# Minibinder substitutions against archaeal peptide methionine sulfoxide reductase MsrA

Target sequence: MERAVFGGGCFWCVEGAFKQLKGVHSALPGYAGGEDPSPTYESVCRGKTGHAEVVEVMFDAEEISYSTLLEVFFTVHDPTQLNRQGNDIGTQYRSAIYTTSPSQDETAREISKQMQAYWKQPIVTEIAPLSNYHEAEPYHHDYYARNPNQGYCMAVVGPKLRKVRQKHAHLYRQ

Starting binder sequence: MLSKEEIKFNFIRIFYNMGNLAEYYSEEIKKEVEKGNIEAARELFREYIQALYTAMLEIKFLLSQ

All structures here are computer models of the binder with its target, and every binding outcome is predicted from them, not measured.

## E5Q

E5Q, in the binder's first helix, is predicted to leave binding about the same. Glutamate and glutamine both rest against target Y139, suggesting that this contact does not need a negative charge. The starting sequence remains the working design.

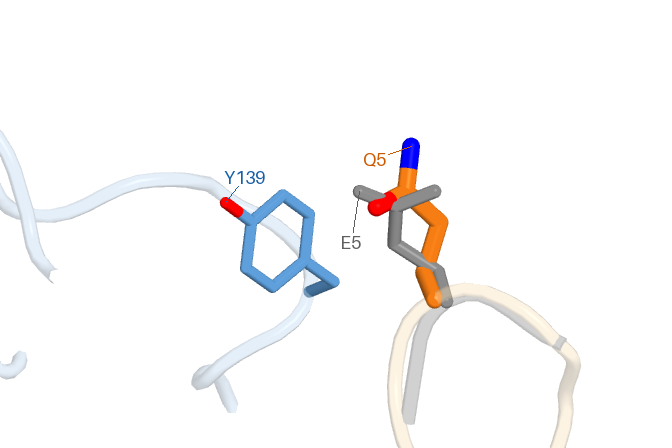
Close-up of binder E5Q beside target Y139, with the old side chain gray, the new one orange and target residues blue. Each close-up shows one of several predicted models, with close polar atoms joined by dashes; the discussion ignores those that don't recur across predictions.

## R13K

R13K, further along that helix, is expected to give a weaker binder and is dropped. Lysine keeps arginine's contacts with target W12, Y41 and Y152, adding a salt bridge to D88 and a hydrogen bond to Y93. However, binder L2, E5 and E6 lose contact with target Q150, Y139 and Y143, respectively. Arginine's longer reach and flat guanidinium group may seat the helix better among these aromatic rings.

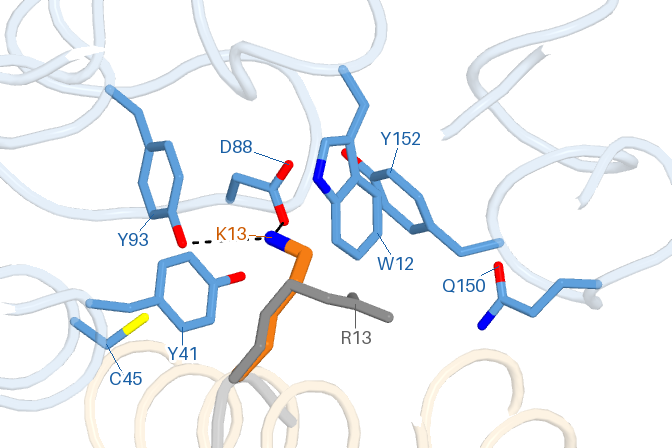
Binder R13K with target W12, Y41, D88, Y93 and Y152.

## R13N

With R13N, the variant ranks far lower than the working design. Asparagine hydrogen-bonds to target Y41 and Y93 and touches C45, but gives up W12 and Y152. Binder L2 and E5 also lose their target contacts. A short, neutral side chain probably cannot span the aromatic site as arginine does, and R13 stays.

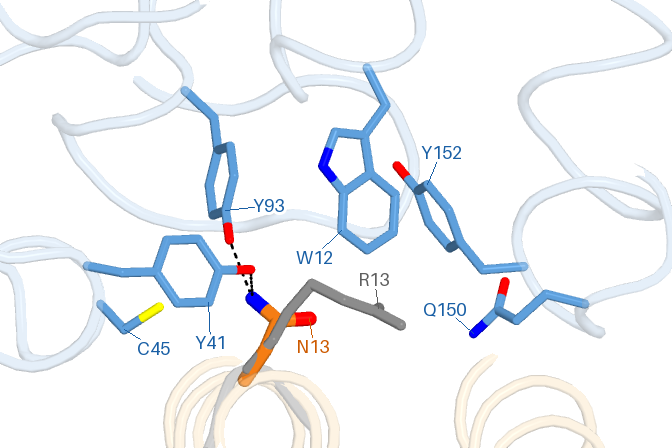
Binder R13N with target W12, Y41, C45, Y93 and Y152.

## E6V and Y24V

Together, E6V and Y24V in the first helix are predicted to impair binding. Binder E6 lies against target Y143, forms a salt bridge with R146 and hydrogen-bonds to N147, whereas valine only grazes Y139. At binder position 24, valine keeps tyrosine's contact with target I89. The lost polar interactions are the likelier cause, though the pair cannot be separated. Neither substitution is kept.

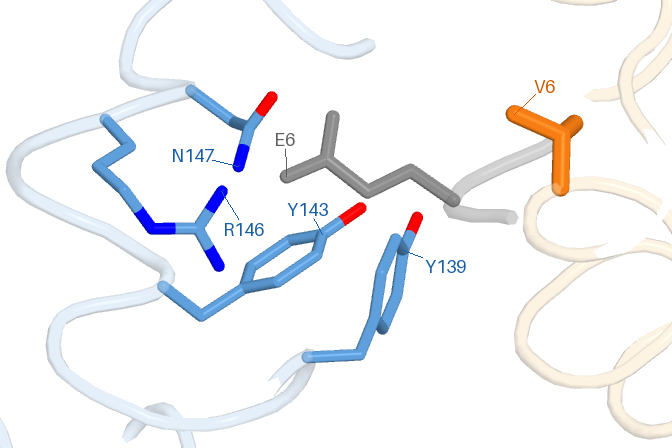
Binder E6V with target Y139, Y143, R146 and N147.

## F9T and N17Q

The variant carrying F9T and N17Q, both in the first helix, is predicted to bind worse and is set aside. Threonine retains phenylalanine's contacts with target W12, Y41 and Y139 but loses H140 and Y143. Binder N17 hydrogen-bonds to the target backbone at N87 and I89, while the longer glutamine bonds to D88 instead. Either change could be responsible.

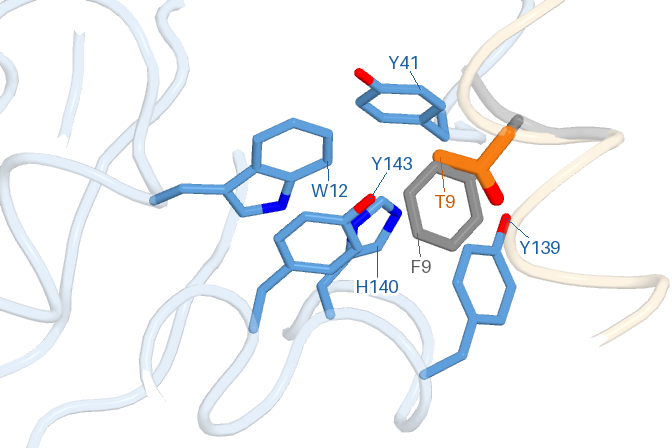
Binder F9T with target W12, Y41, Y139, H140 and Y143.

## L2F and N10Q

Combining L2F and N10Q makes no appreciable difference to predicted binding. In the binder's N-terminal loop, leucine touches target N147 and Q150, while phenylalanine finds no lasting partner. In the first helix, glutamine preserves N10's hydrogen bonds to target Y143 and Q150 and adds another to Y139. Binder E6 also loses its salt bridge. Gains and losses may cancel, and the working design is unchanged.

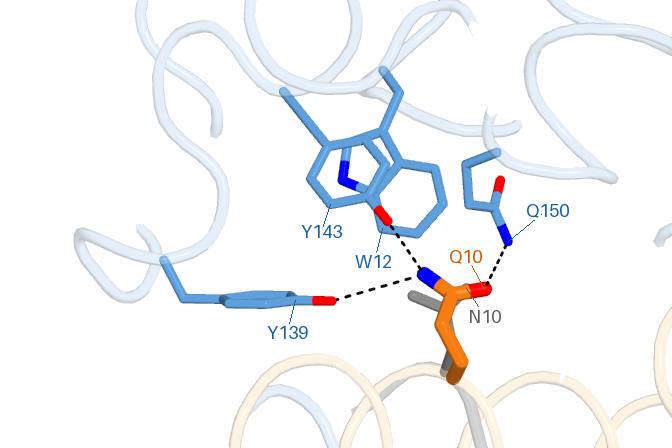
Binder N10Q with target W12, Y139, Y143 and Q150.

## L21I

L21I ranks level with the working design and is not adopted. From the first helix, either side chain meets I89 in a target loop. This hydrophobic contact seems indifferent to where the side chain branches.

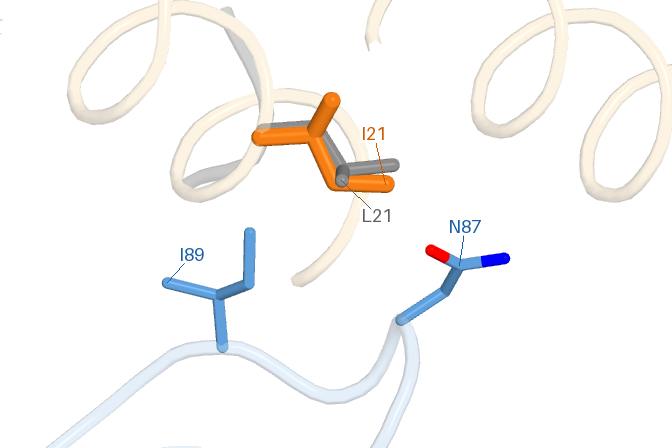
Binder L21I with target N87 and I89.

## E5M and E6W

E5M paired with E6W is expected to make a much weaker binder, so both are discarded. Methionine keeps the contact with target Y139. Tryptophan lies against target Y143 and Q150 but lacks glutamate's bonds to R146 and N147, and binder L2 loses its hold on the target. New contacts along the helix, including a hydrogen bond from binder Y16 to target E42, apparently do not compensate.

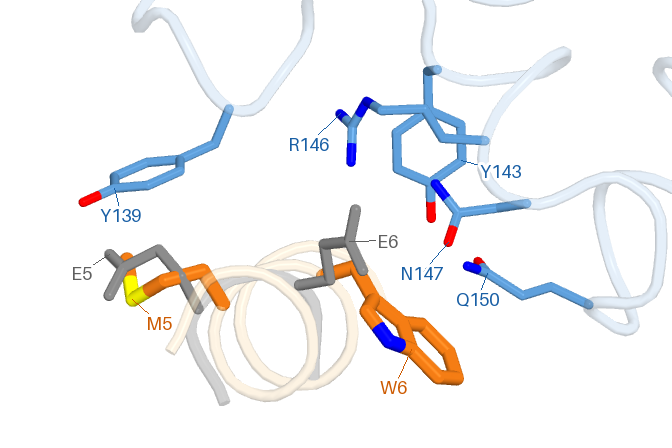
Binder E5M and E6W with target Y139, Y143, R146, N147 and Q150.

## E5Q and E6W

Predicted binding is worse with E5Q and E6W, and the working design stands. Glutamine now only brushes target Y139, while tryptophan trades glutamate's salt bridge and hydrogen bond for faint contact with Y139 and N147. Since E5Q alone is neutral, E6W is the probable cause.

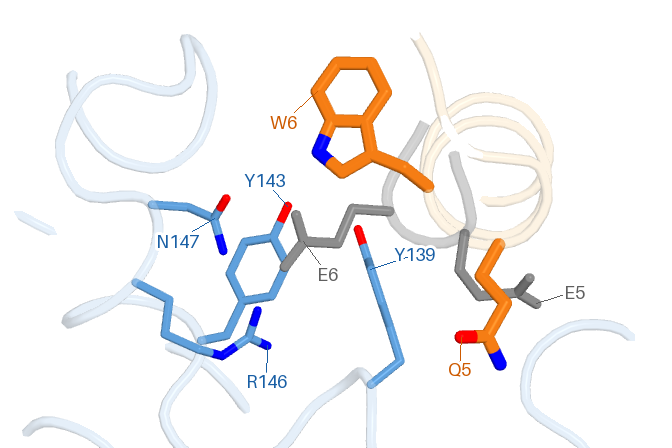
Binder E5Q and E6W with target Y139, Y143, R146 and N147.

## Y24W and F61E

Y24W and F61E together are predicted to improve binding. Tryptophan, like tyrosine before it, covers target I89. In the binder's second helix, glutamate keeps phenylalanine's contact with target Q150 and adds a hydrogen bond to the backbone of G151. A larger ring may shield I89 better, and a carboxylate may suit the polar surface near Q150, but neither substitution is tested alone. Both enter the working design.

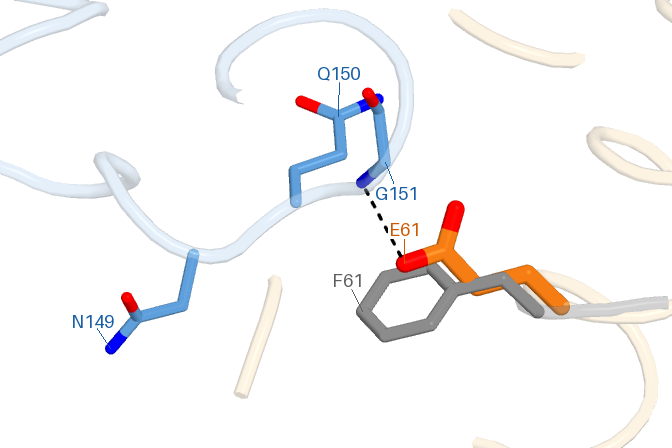
Binder F61E with target N149, Q150 and G151.

## F9A

Adding F9A is expected to give a stronger binder still. Alanine keeps contact with target Y41 and Y139 while giving up phenylalanine's contacts with W12, H140 and Y143. The contacts alone do not explain the gain. Perhaps the ring crowds this site, or alanine's strong helix preference helps. The earlier F9T variant does not contradict this, since threonine is β-branched and came with N17Q. F9A joins Y24W and F61E in the working design.

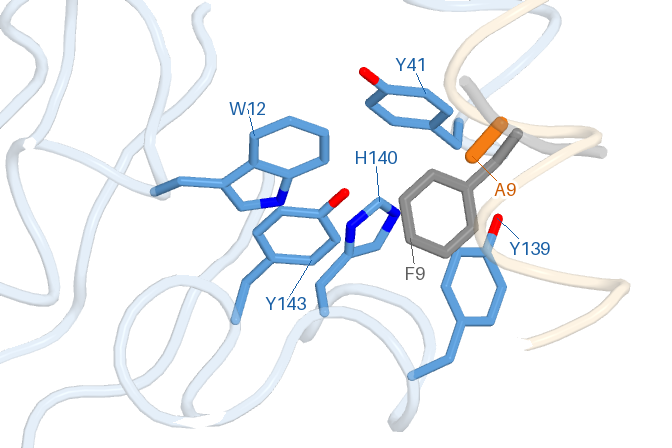
Binder F9A with target W12, Y41, Y139, H140 and Y143.

## F45K

F45K leaves the ranking essentially unchanged and is not carried forward. Neither side chain at this second-helix position engages the target consistently. Elsewhere, binder N17 swaps its bonds to the target backbone for a bond to D88, and binder L21 picks up target N87, with no evident net effect.

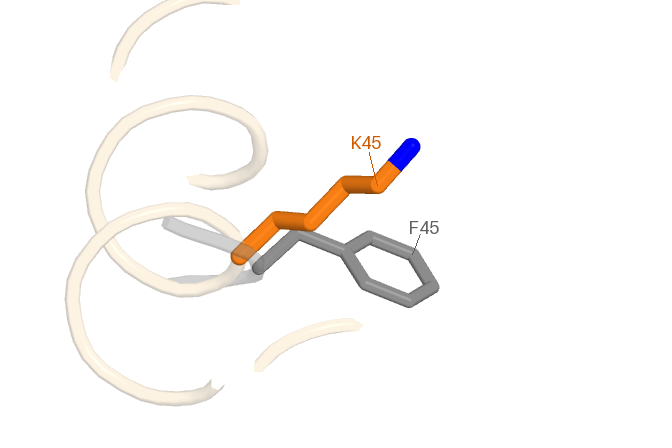
Binder F45K, with no target residue near enough to be drawn.

## E6Y

On its own, E6Y is predicted to impair binding severely. Tyrosine lies against target Y139, Y143 and N147 and hydrogen-bonds to the Y139 backbone, but glutamate's bonds to R146 and N147 disappear. Binder E61 also loses contact with target Q150. As with valine and tryptophan, an uncharged side chain seems a poor replacement beside the positive R146, so E6 is retained.

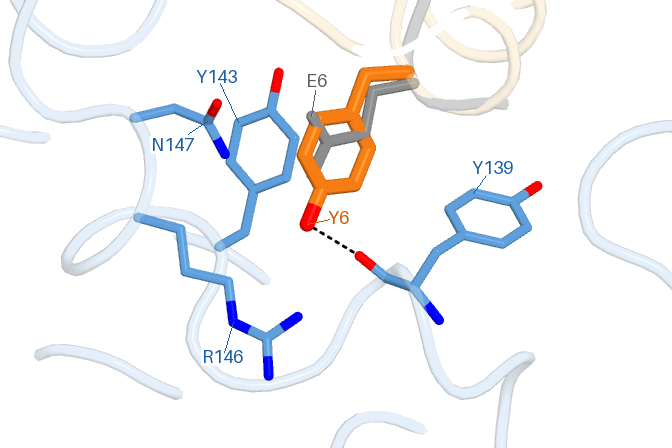
Binder E6Y with target Y139, Y143, R146 and N147.

## L2I

The L2I variant ranks lower, and leucine stays. Where leucine rests against target N147 and Q150, isoleucine only skims them and Y143. Weaker contact is an incomplete explanation, because L2F loses these contacts at no overall cost when paired with N10Q. Isoleucine's β-branching may sit awkwardly in the binder's loop.

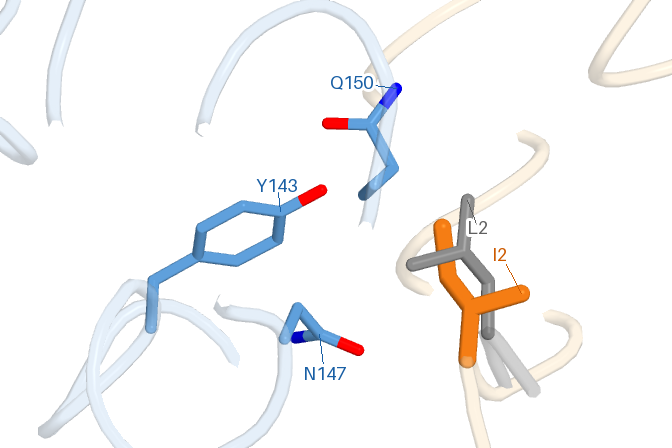
Binder L2I with target Y143, N147 and Q150.

## E6M and Y16L

With E6M and Y16L, the binder is predicted to bind far worse, and neither is kept. Methionine touches target W12, Y139 and Y143 but forfeits the bonds to R146 and N147. Leucine keeps Y16's contacts with target C45 and R46. Binder N10 also loses its hydrogen bond to target Q150, and binder I12 separates from C45. The result fits the other replacements of E6, though Y16L may contribute.

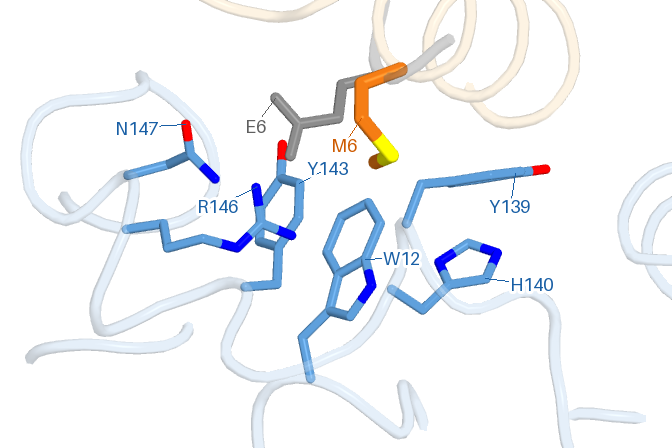
Binder E6M with target W12, Y139, Y143, R146 and N147.

## N10R and A51Y

N10R combined with A51Y ranks far below the working design and is dropped. Arginine abandons N10's hydrogen bonds to target Y143 and Q150 and lies against W12 and Y152. Binder R13 leaves target Y41 and Y152 for C10 and a salt bridge with E53, suggesting that the two arginines compete for space. In the second helix, tyrosine firms up alanine's slight contact with target N87. Its share in the outcome is unknown.

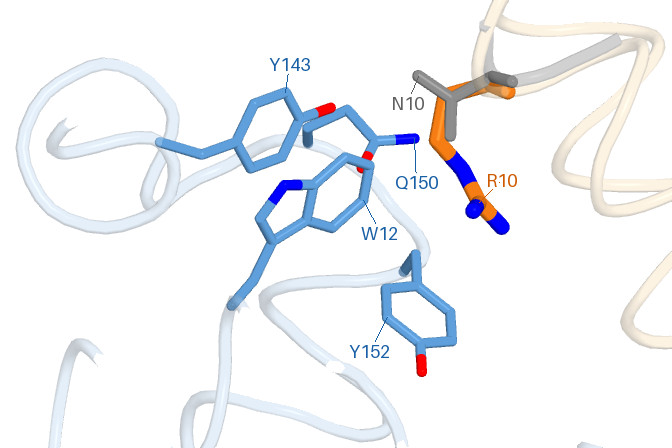
Binder N10R with target W12, Y143, Q150 and Y152.

## The final design

The best design carries F9A, Y24W and F61E. It is predicted to bind far better than the starting sequence, and its interface is modeled with confidence.

Final binder sequence: MLSKEEIKANFIRIFYNMGNLAEWYSEEIKKEVEKGNIEAARELFREYIQALYTAMLEIKELLSQ

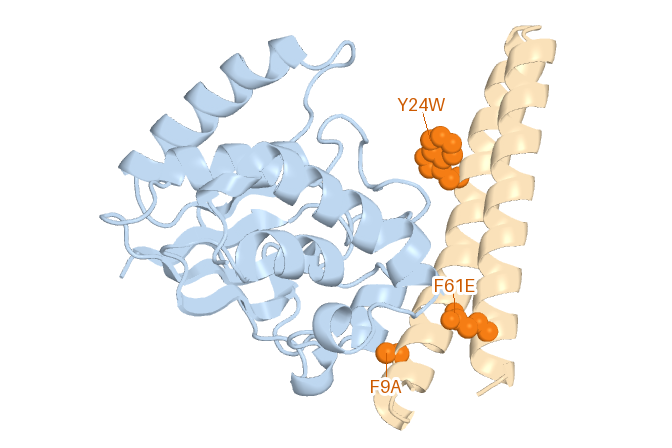
The final complex, with the target pale blue, the binder pale orange and the side chains that differ from the start as orange spheres.

## What this target wants from a binder

The predictions favor an interface carried mainly by the binder's first helix. The clearest preferences are glutamate at position 6, pairing with target R146 and N147, and arginine at 13, against target Y41 and Y152. Between them, alanine is favored over phenylalanine at 9, and an amide side chain at 10 can hydrogen-bond to target Y143 and Q150. Leucine at 2 rests against target N147 and Q150.

Further along, binder I12 and Y16 cover the target helix around C45. Binder N17 and N20 bond to the backbone of the target's I89 loop, and Y25 bonds to target R84, though these residues are untested or changed only in pairs. Target I89 accepts leucine or isoleucine at binder position 21. Tryptophan at 24, which also reaches target R84 in the final model, is favored jointly with glutamate at 61, which bonds to the target's G151 backbone.

The predictions argue against hydrophobic or aromatic residues at binder position 6, shorter side chains at 13, isoleucine at 2 and, less certainly, arginine at 10. Extra contacts are not a goal in themselves: R13K adds polar bonds and ranks lower, while F9A sheds contacts and ranks higher.